The target is the phosphocarrier protein HPr: MYSVEVMLQNESGLHARPASQFVFISSKYKSTITVVKDGKEYNGKSILGILSMGAIKGVKLIIKAEGEDEKEAVEALVSIINSNFGE

The starting antibody Fv, numbered sequentially along its heavy (H:) and light (L:) chains: VH: QVQLVQSGAEVKKPGSSVKVSCKASGGTFRSNDISWVRQAPGQGLEYLGEVLHGPAYKNYNKKFKGRVTITADKSTSTAYMELSSLRSEDTAVYYCARIEFSLLEPEALFDYWGQGTMVTVSS VL: DVVMTQSPLSLPVTLGQPASISCRSSQSLEDSDGNNSLNWFQQRPGQSPRRLIYKASKRASGVPDRFSGSGSGTDFTLKISRVEAEDVGVYYCMQYLYVQTTFGQGTKLEIK

Predicted structure:
Amino acid sequence: MYSVEVMLQNESGLHARPASQFVFISSKYKSTITVVKDGKEYNGKSILGILSMGAIKGVKLIIKAEGEDEKEAVEALVSIINSNFGE
Amino acid sequence: QVQLVQSGAEVKKPGSSVKVSCKASGGTFRSNDISWVRQAPGQGLEYLGEVLHGPAYKNYNKKFKGRVTITADKSTSTAYMELSSLRSEDTAVYYCARIEFSLLEPEALFDYWGQGTMVTVSS
Amino acid sequence: DVVMTQSPLSLPVTLGQPASISCRSSQSLEDSDGNNSLNWFQQRPGQSPRRLIYKASKRASGVPDRFSGSGSGTDFTLKISRVEAEDVGVYYCMQYLYVQTTFGQGTKLEIK
Repeated sequence: MYSVEVMLQNESGLHARPASQFVFISSKYKSTITVVKDGKEYNGKSILGILSMGAIKGVKLIIKAEGEDEKEAVEALVSIINSNFGE
Repeated sequence: QVQLVQSGAEVKKPGSSVKVSCKASGGTFRSNDISWVRQAPGQGLEYLGEVLHGPAYKNYNKKFKGRVTITADKSTSTAYMELSSLRSEDTAVYYCARIEFSLLEPEALFDYWGQGTMVTVSS
Repeated sequence: DVVMTQSPLSLPVTLGQPASISCRSSQSLEDSDGNNSLNWFQQRPGQSPRRLIYKASKRASGVPDRFSGSGSGTDFTLKISRVEAEDVGVYYCMQYLYVQTTFGQGTKLEIK
């Protein structure tokens, strides 16, 4: 299992286009991907799950993955978050 | 409406490199999310790779073993694909295609394609 | 890598008749929300590919309603209810659920 804590810095947070981009990248990996917000877990491969988080700018998230490509998956997701989803 | 305009045809020698550009214009489109696909004469479509937001996310077809480099320049709305160590088998039309993300249609769907760039590798 | 297998590879059709193209994947294309990550493209002679269908069954903007997609999991179908002369070209399925995006071999549709 591999996990990293990150903070959303983009204006939209994990809504609309950023949410779609996040799920797209997550779905590419074989690992189970979980996003943790305020101690609650969400399926990182579910657009409905990610949208339901209500994650806005400034929120801290834990990105967790478990599987054969867990490190690559987390690093890819952290990279898109740290790029502010190109905002 | 969105348009993807690619650089012109190129003739290259084996062992050299080629860099094809793809400029997005029209509408309010401002995405750097581009995939690259090629088609050898009389053959099917072959995925090369994709980039989301420059260095943030990249994926390359392993077949090319690091010969492909895909980059983007947000300020000019232009994506680039560079293929190094060219071989005669790399003779093909090279296409760029957009990856669009939208909440209403959360799509990585290749909704717009460039006109294609013919790259001919011969001595 | 996920292998995408189309059949038939060549499809001669009489004008005005229906056409059906099959695409099978070596692995399920169903994502965690139940959607299938499969697109269909049309490439007319001398032209760039054009998106027809996304998420297996949803028609792209500007695509005539005579085109429809169906299927789930590993088996998918593109149907043209009444073939028109402008439908001549090569049709490709593509999966994008897995890291290495892959295409079917293509199906060449011709008017006989």

All structures here are computed, and all outcomes come from assessing those predicted interfaces, not from measurement.

## H:L103I

Q: What happens when H:L103I swaps leucine for its isomer in CDR-H3?

A: The mutant ranks about level with the starting design, which remains the parent. Isoleucine rests against target Ala16 just as leucine does. Elsewhere, H:Glu100 gains a salt bridge to target Arg17 and L:Val99 a backbone hydrogen bond to target Lys28, without evident benefit.

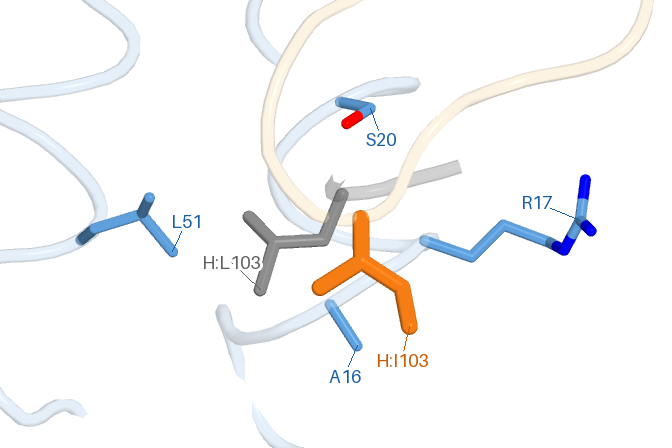
H:L103I near target Ala16, Arg17, Ser20 and Leu51, with the old side chain gray, the new one orange and target residues blue. In every panel, a dashed line is a polar contact in that particular model; the text counts only contacts that most of the models share.

## H:S102G + H:L103D

Q: How does CDR-H3 take a glycine and an acid, H:S102G + H:L103D?

A: The ranking is essentially unchanged, and the parent stays. H:Ser102 only grazes target Ser20, whereas glycine hydrogen-bonds to it through the backbone. Aspartate keeps leucine's contact with target Ala16, suggesting that this contact does not need a hydrophobic side chain.

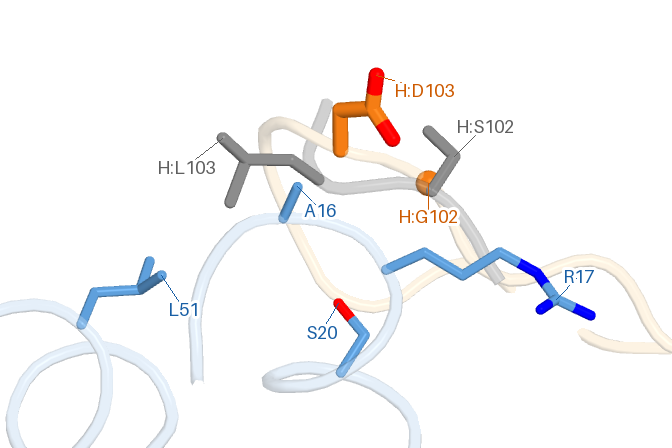
H:S102G + H:L103D beside target Ala16, Arg17, Ser20 and Leu51.

## H:Y57I + L:Y96F

Q: What if H:Y57I + L:Y96F replaces tyrosines in CDR-H2 and CDR-L3?

A: The mutant ranks worse and is dropped. In the parent, H:Tyr57 lies against target Ile25 and Ala76, and the L:Tyr96 backbone hydrogen-bonds to target Lys28. The mutant cannot be placed reliably, so its contacts are unknown. Since phenylalanine could keep a backbone bond, losing the H:Tyr57 ring is the likelier cause, though unproven.

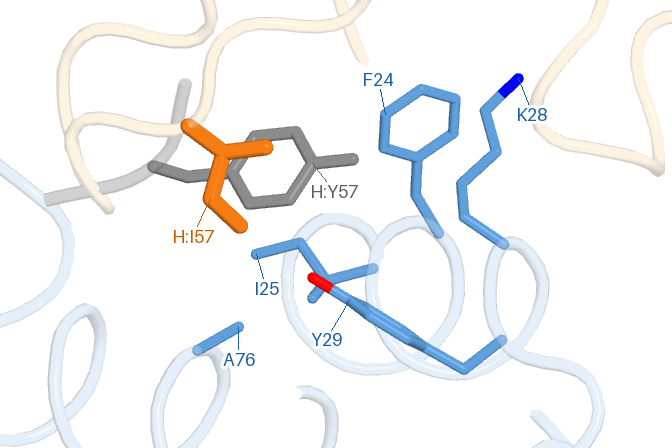
H:Y57I with target Phe24, Ile25, Lys28, Tyr29 and Ala76.

## H:L52F + H:Y57E

Q: And H:L52F + H:Y57E, both in CDR-H2?

A: This is a large predicted loss, so the parent stands. H:Leu52 normally meets target Phe24 and Ile25, sharing a hydrophobic helical surface with H:Tyr57. No trustworthy pose emerges for the mutant. Phenylalanine may crowd that surface, and glutamate may bring charge where it is costly to bury, but their effects cannot be separated.

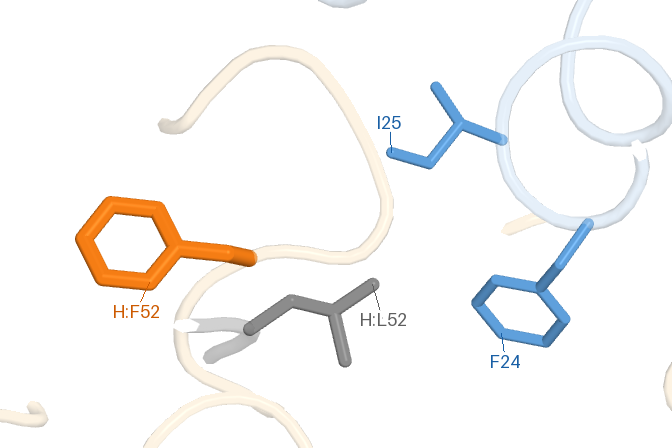
H:L52F laid onto the parent's pose, with target Phe24 and Ile25.

## L:V99K

Q: What does a lysine do in CDR-L3, as L:V99K?

A: The mutant is predicted to bind more tightly and becomes the parent. Lysine keeps valine's packing against target Lys28 and adds a backbone-to-backbone hydrogen bond with it, while L:Ser32 gains contact with target Ser46. Two lysines offer no charge attraction, so the benefit may come from how the loop sits.

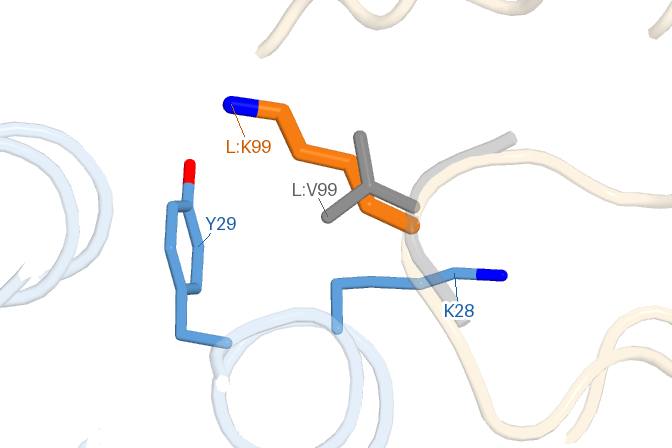
L:V99K next to target Lys28 and Tyr29.

## H:S102H + L:Y98G

Q: How does H:S102H + L:Y98G fare, adding a ring to CDR-H3 and taking one from CDR-L3?

A: It outperforms the parent in silico, and both substitutions carry forward. Histidine retains the backbone hydrogen bond that serine makes to target Ser20 in this parent. L:Tyr98 only brushes target Ser27 and Lys28, whereas glycine's backbone hydrogen-bonds to Lys28. Elsewhere, H:His53 loses its packing against target Gln21. Glycine may let CDR-L3 settle closer, but neither substitution is tested alone.

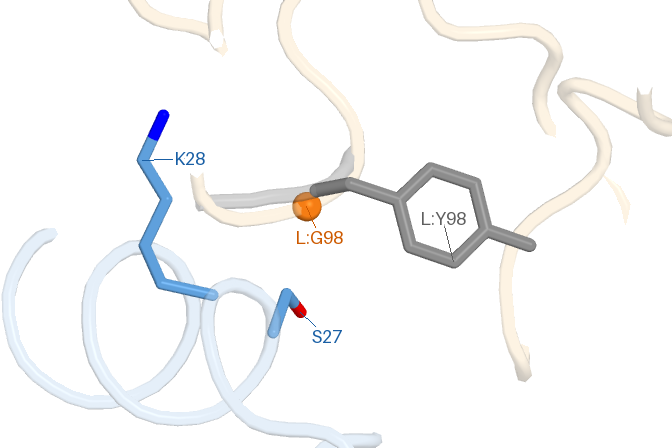
L:Y98G beside target Ser27 and Lys28.

## H:H53V

Q: What follows from H:H53V, a small nonpolar side chain in CDR-H2?

A: Predicted binding weakens, and histidine stays. It hydrogen-bonds to target Gln21 and the Phe85 backbone, and nestles against Ile80, Phe85 and Gly86. Valine, whose side chain cannot hydrogen-bond, holds no lasting contact. The pose shifts, and despite new packing elsewhere, hydrogen bonds from H:Asp33 to target Gln21 and H:Ala56 to target Ser79 disappear. Histidine probably helps position the antibody.

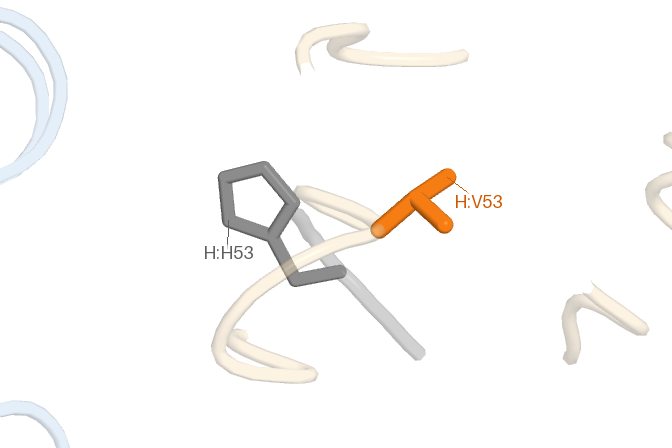
H:H53V with the parent laid onto the new pose and no target residue near enough to draw.

## H:P106F

Q: Does H:P106F, an aromatic ring in CDR-H3, change the ranking?

A: Hardly, and the parent is retained. Proline contacts target Ile47, while phenylalanine reaches Leu51 as well. However, H:His102 loses its backbone hydrogen bond to target Ser20, perhaps cancelling the extra hydrophobic packing.

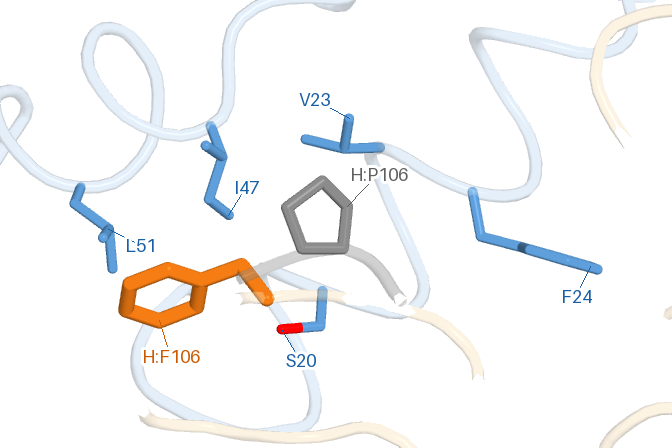
H:P106F among target Ser20, Val23, Phe24, Ile47 and Leu51.

## H:F101L

Q: What about removing a CDR-H3 ring with H:F101L?

A: The mutant roughly ties with the parent and is not kept. Leucine covers target Ser20, Gln21 and Phe24 as phenylalanine does, so hydrophobic bulk may suffice here. Contacts from H:Tyr57 to target Ala76 and L:Tyr96 to target Lys28 lapse at little apparent cost.

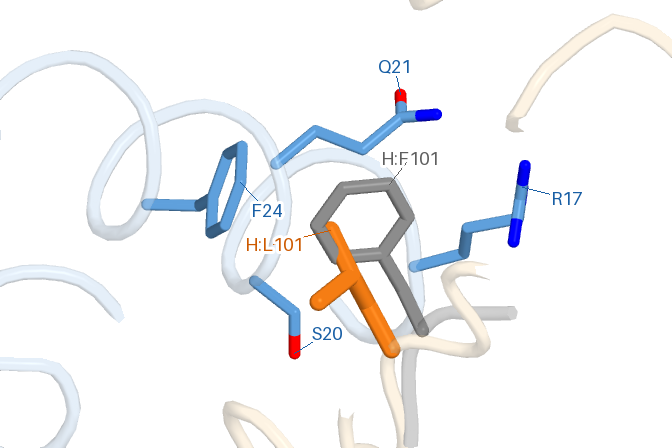
H:F101L with target Arg17, Ser20, Gln21 and Phe24.

## L:S32E

Q: Where does L:S32E, a longer, acidic side chain in CDR-L1, rank?

A: About where the parent does, so serine stays. Serine touches target Ser46; glutamate also meets Lys45 and hydrogen-bonds to Asn43. Meanwhile, H:His53 regains packing with target Gln21, and L:Lys99 loses it with target Tyr29. The cost of stripping water from a carboxylate may offset the new contacts.

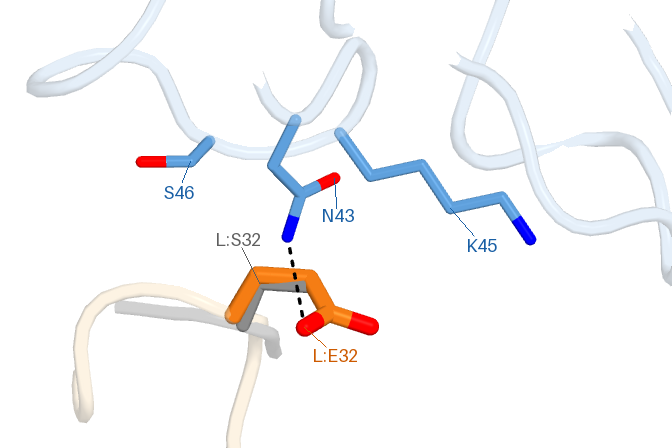
L:S32E beside target Asn43, Lys45 and Ser46.

## H:L103Q + L:D33I

Q: Suppose H:L103Q + L:D33I makes CDR-H3 more polar and CDR-L1 less so?

A: The mutant ranks far worse and is discarded. Glutamine settles against target Ala16, which leucine scarcely reaches in this parent. L:Asp33 hydrogen-bonds to target Ser46 and the Ile47 backbone and contacts Leu48, but isoleucine merely skims Ile47. L:Lys99 also loses its backbone bond to target Lys28. Given the earlier tolerance at H:Leu103, the missing aspartate is the stronger suspect.

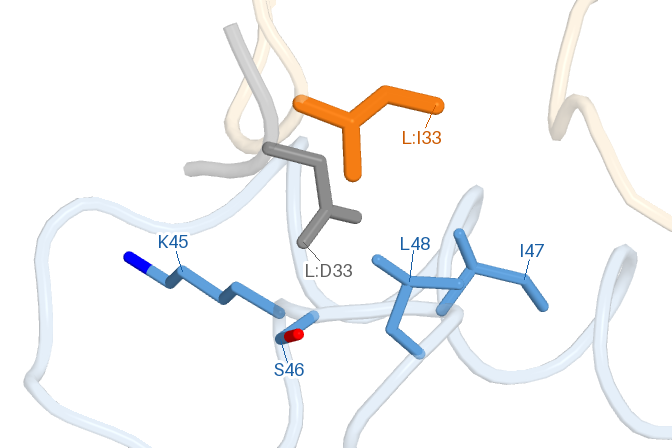
L:D33I with target Lys45, Ser46, Ile47 and Leu48.

## H:G54S + H:H102G

Q: What comes of H:G54S + H:H102G, removing a glycine from CDR-H2 and adding one to CDR-H3?

A: A predicted gain, and this mutant becomes the parent. The contacts do not explain it. Neither H:Gly54 nor the new serine steadily engages the target, and the H:His102 backbone bond to target Ser20 fades to a glancing touch with glycine. Altered loop flexibility at either site is one possibility.

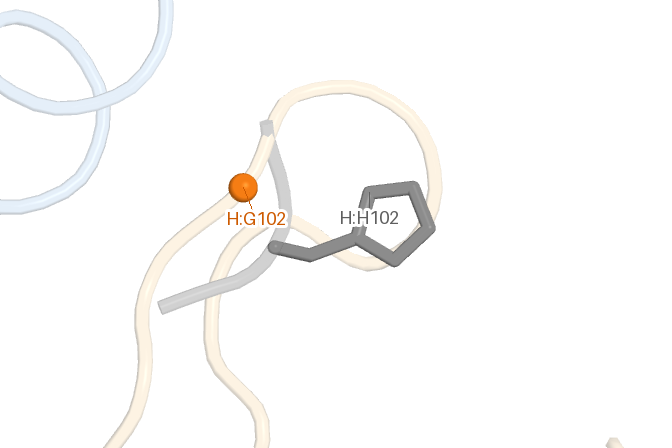
H:H102G, with no target residue close enough to draw.

## H:P55Y + H:L103D

Q: How does H:P55Y + H:L103D, spanning CDR-H2 and CDR-H3, compare?

A: It underperforms in silico and is set aside. Neither original residue has a steady target contact in this parent; tyrosine now grazes target Ser79, and aspartate meets Ala16. Some packing appears elsewhere, but H:Ser31, H:Asp33 and H:Glu50 lose polar links to target Arg17, Gln21 and Lys28, respectively. H:L103D is tolerated in an earlier pairing, so losing proline's restraint on CDR-H2 may be responsible.

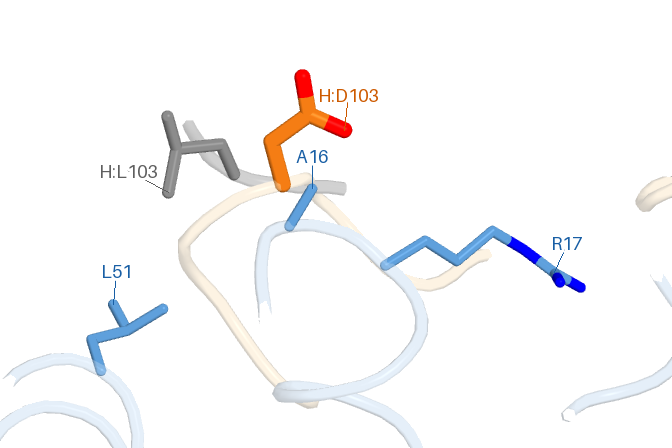
H:L103D near target Ala16, Arg17 and Leu51.

## H:Y57M + L:D33V

Q: What do nonpolar replacements in CDR-H2 and CDR-L1, H:Y57M + L:D33V, produce?

A: The mutant is predicted to bind far more weakly, leaving the parent in place. Methionine keeps tyrosine's contact with target Ile25 but trades Ala76 for Ile80. Valine leans on target Lys45, without aspartate's hydrogen bonds to Ser46 and Ile47. The pose moves, creating some heavy-chain contacts while breaking hydrogen bonds to target Arg17 and Gln21. Both positions figure in earlier losses, and either could contribute.

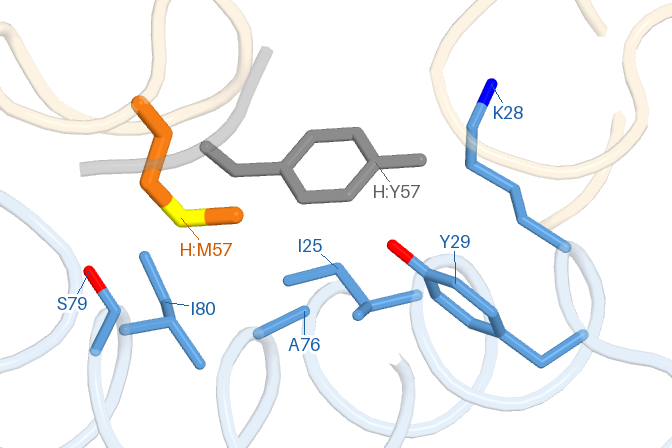
H:Y57M among target Ile25, Lys28, Tyr29, Ala76, Ser79 and Ile80.

## H:S31E + H:L109F

Q: What if H:S31E + H:L109F enlarges side chains in CDR-H1 and CDR-H3?

A: The pair ranks worse and is not adopted. H:Ser31 hydrogen-bonds to target Arg17 and H:Leu109 sits against target Phe24, but neither replacement holds a contact. New packing by H:Arg30 and H:Pro106 does not make up the difference. An acid for arginine and a ring for phenylalanine sound complementary, yet the larger groups may not fit.

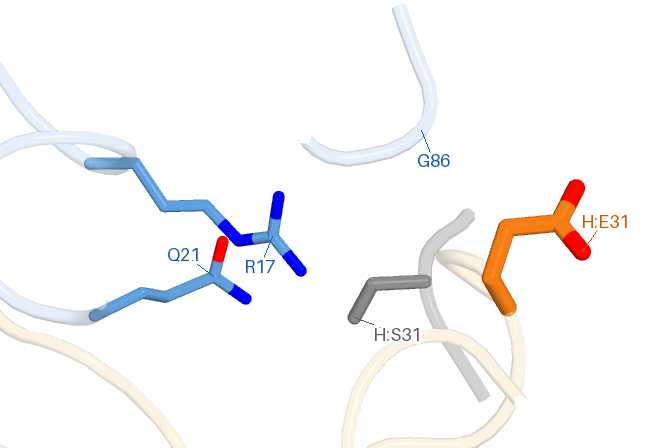
H:S31E with target Arg17, Gln21 and Gly86.

## What HPr wants from a binder

The best design carries H:G54S + H:S102G + L:Y98G + L:V99K and ranks far better than the start, with a confidently predicted interface.

Its sequence: VH: QVQLVQSGAEVKKPGSSVKVSCKASGGTFRSNDISWVRQAPGQGLEYLGEVLHSPAYKNYNKKFKGRVTITADKSTSTAYMELSSLRSEDTAVYYCARIEFGLLEPEALFDYWGQGTMVTVSS VL: DVVMTQSPLSLPVTLGQPASISCRSSQSLEDSDGNNSLNWFQQRPGQSPRRLIYKASKRASGVPDRFSGSGSGTDFTLKISRVEAEDVGVYYCMQYLGKQTTFGQGTKLEIK

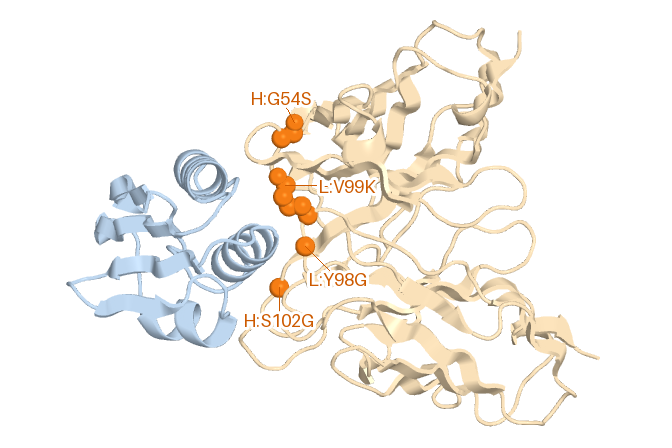
The final complex, with HPr pale blue, the antibody pale orange and side chains that differ from the start as orange spheres.

The predictions favor hydrophobic cover over target Phe24 and Ile25, supplied between them by H:Leu52, H:Tyr57, H:Phe101 and H:Leu109; leucine can stand in for H:Phe101. Around this patch they favor polar partners: H:Ser31 for target Arg17, H:Asp33 for Arg17 and Gln21, H:Glu50 for Lys28, and L:Asp33 for Ser46 and the Ile47 backbone. In CDR-L3, they favor lysine's long side chain at L:99, against target Lys28 and Tyr29. Glycine at L:98 and H:102 and serine at H:54 are supported only as members of pairs.

They argue against valine in place of H:His53, even though the histidine's final contact is only with target Gly86. Paired substitutions also caution against making L:Asp33 hydrophobic, removing the H:Tyr57 ring, replacing H:Pro55, or enlarging H:Ser31, H:Leu52 or H:Leu109. Extra contacts at H:106 or L:32 bring no clear predicted gain, so the priority is to preserve the hydrophobic patch and the polar bonds around it.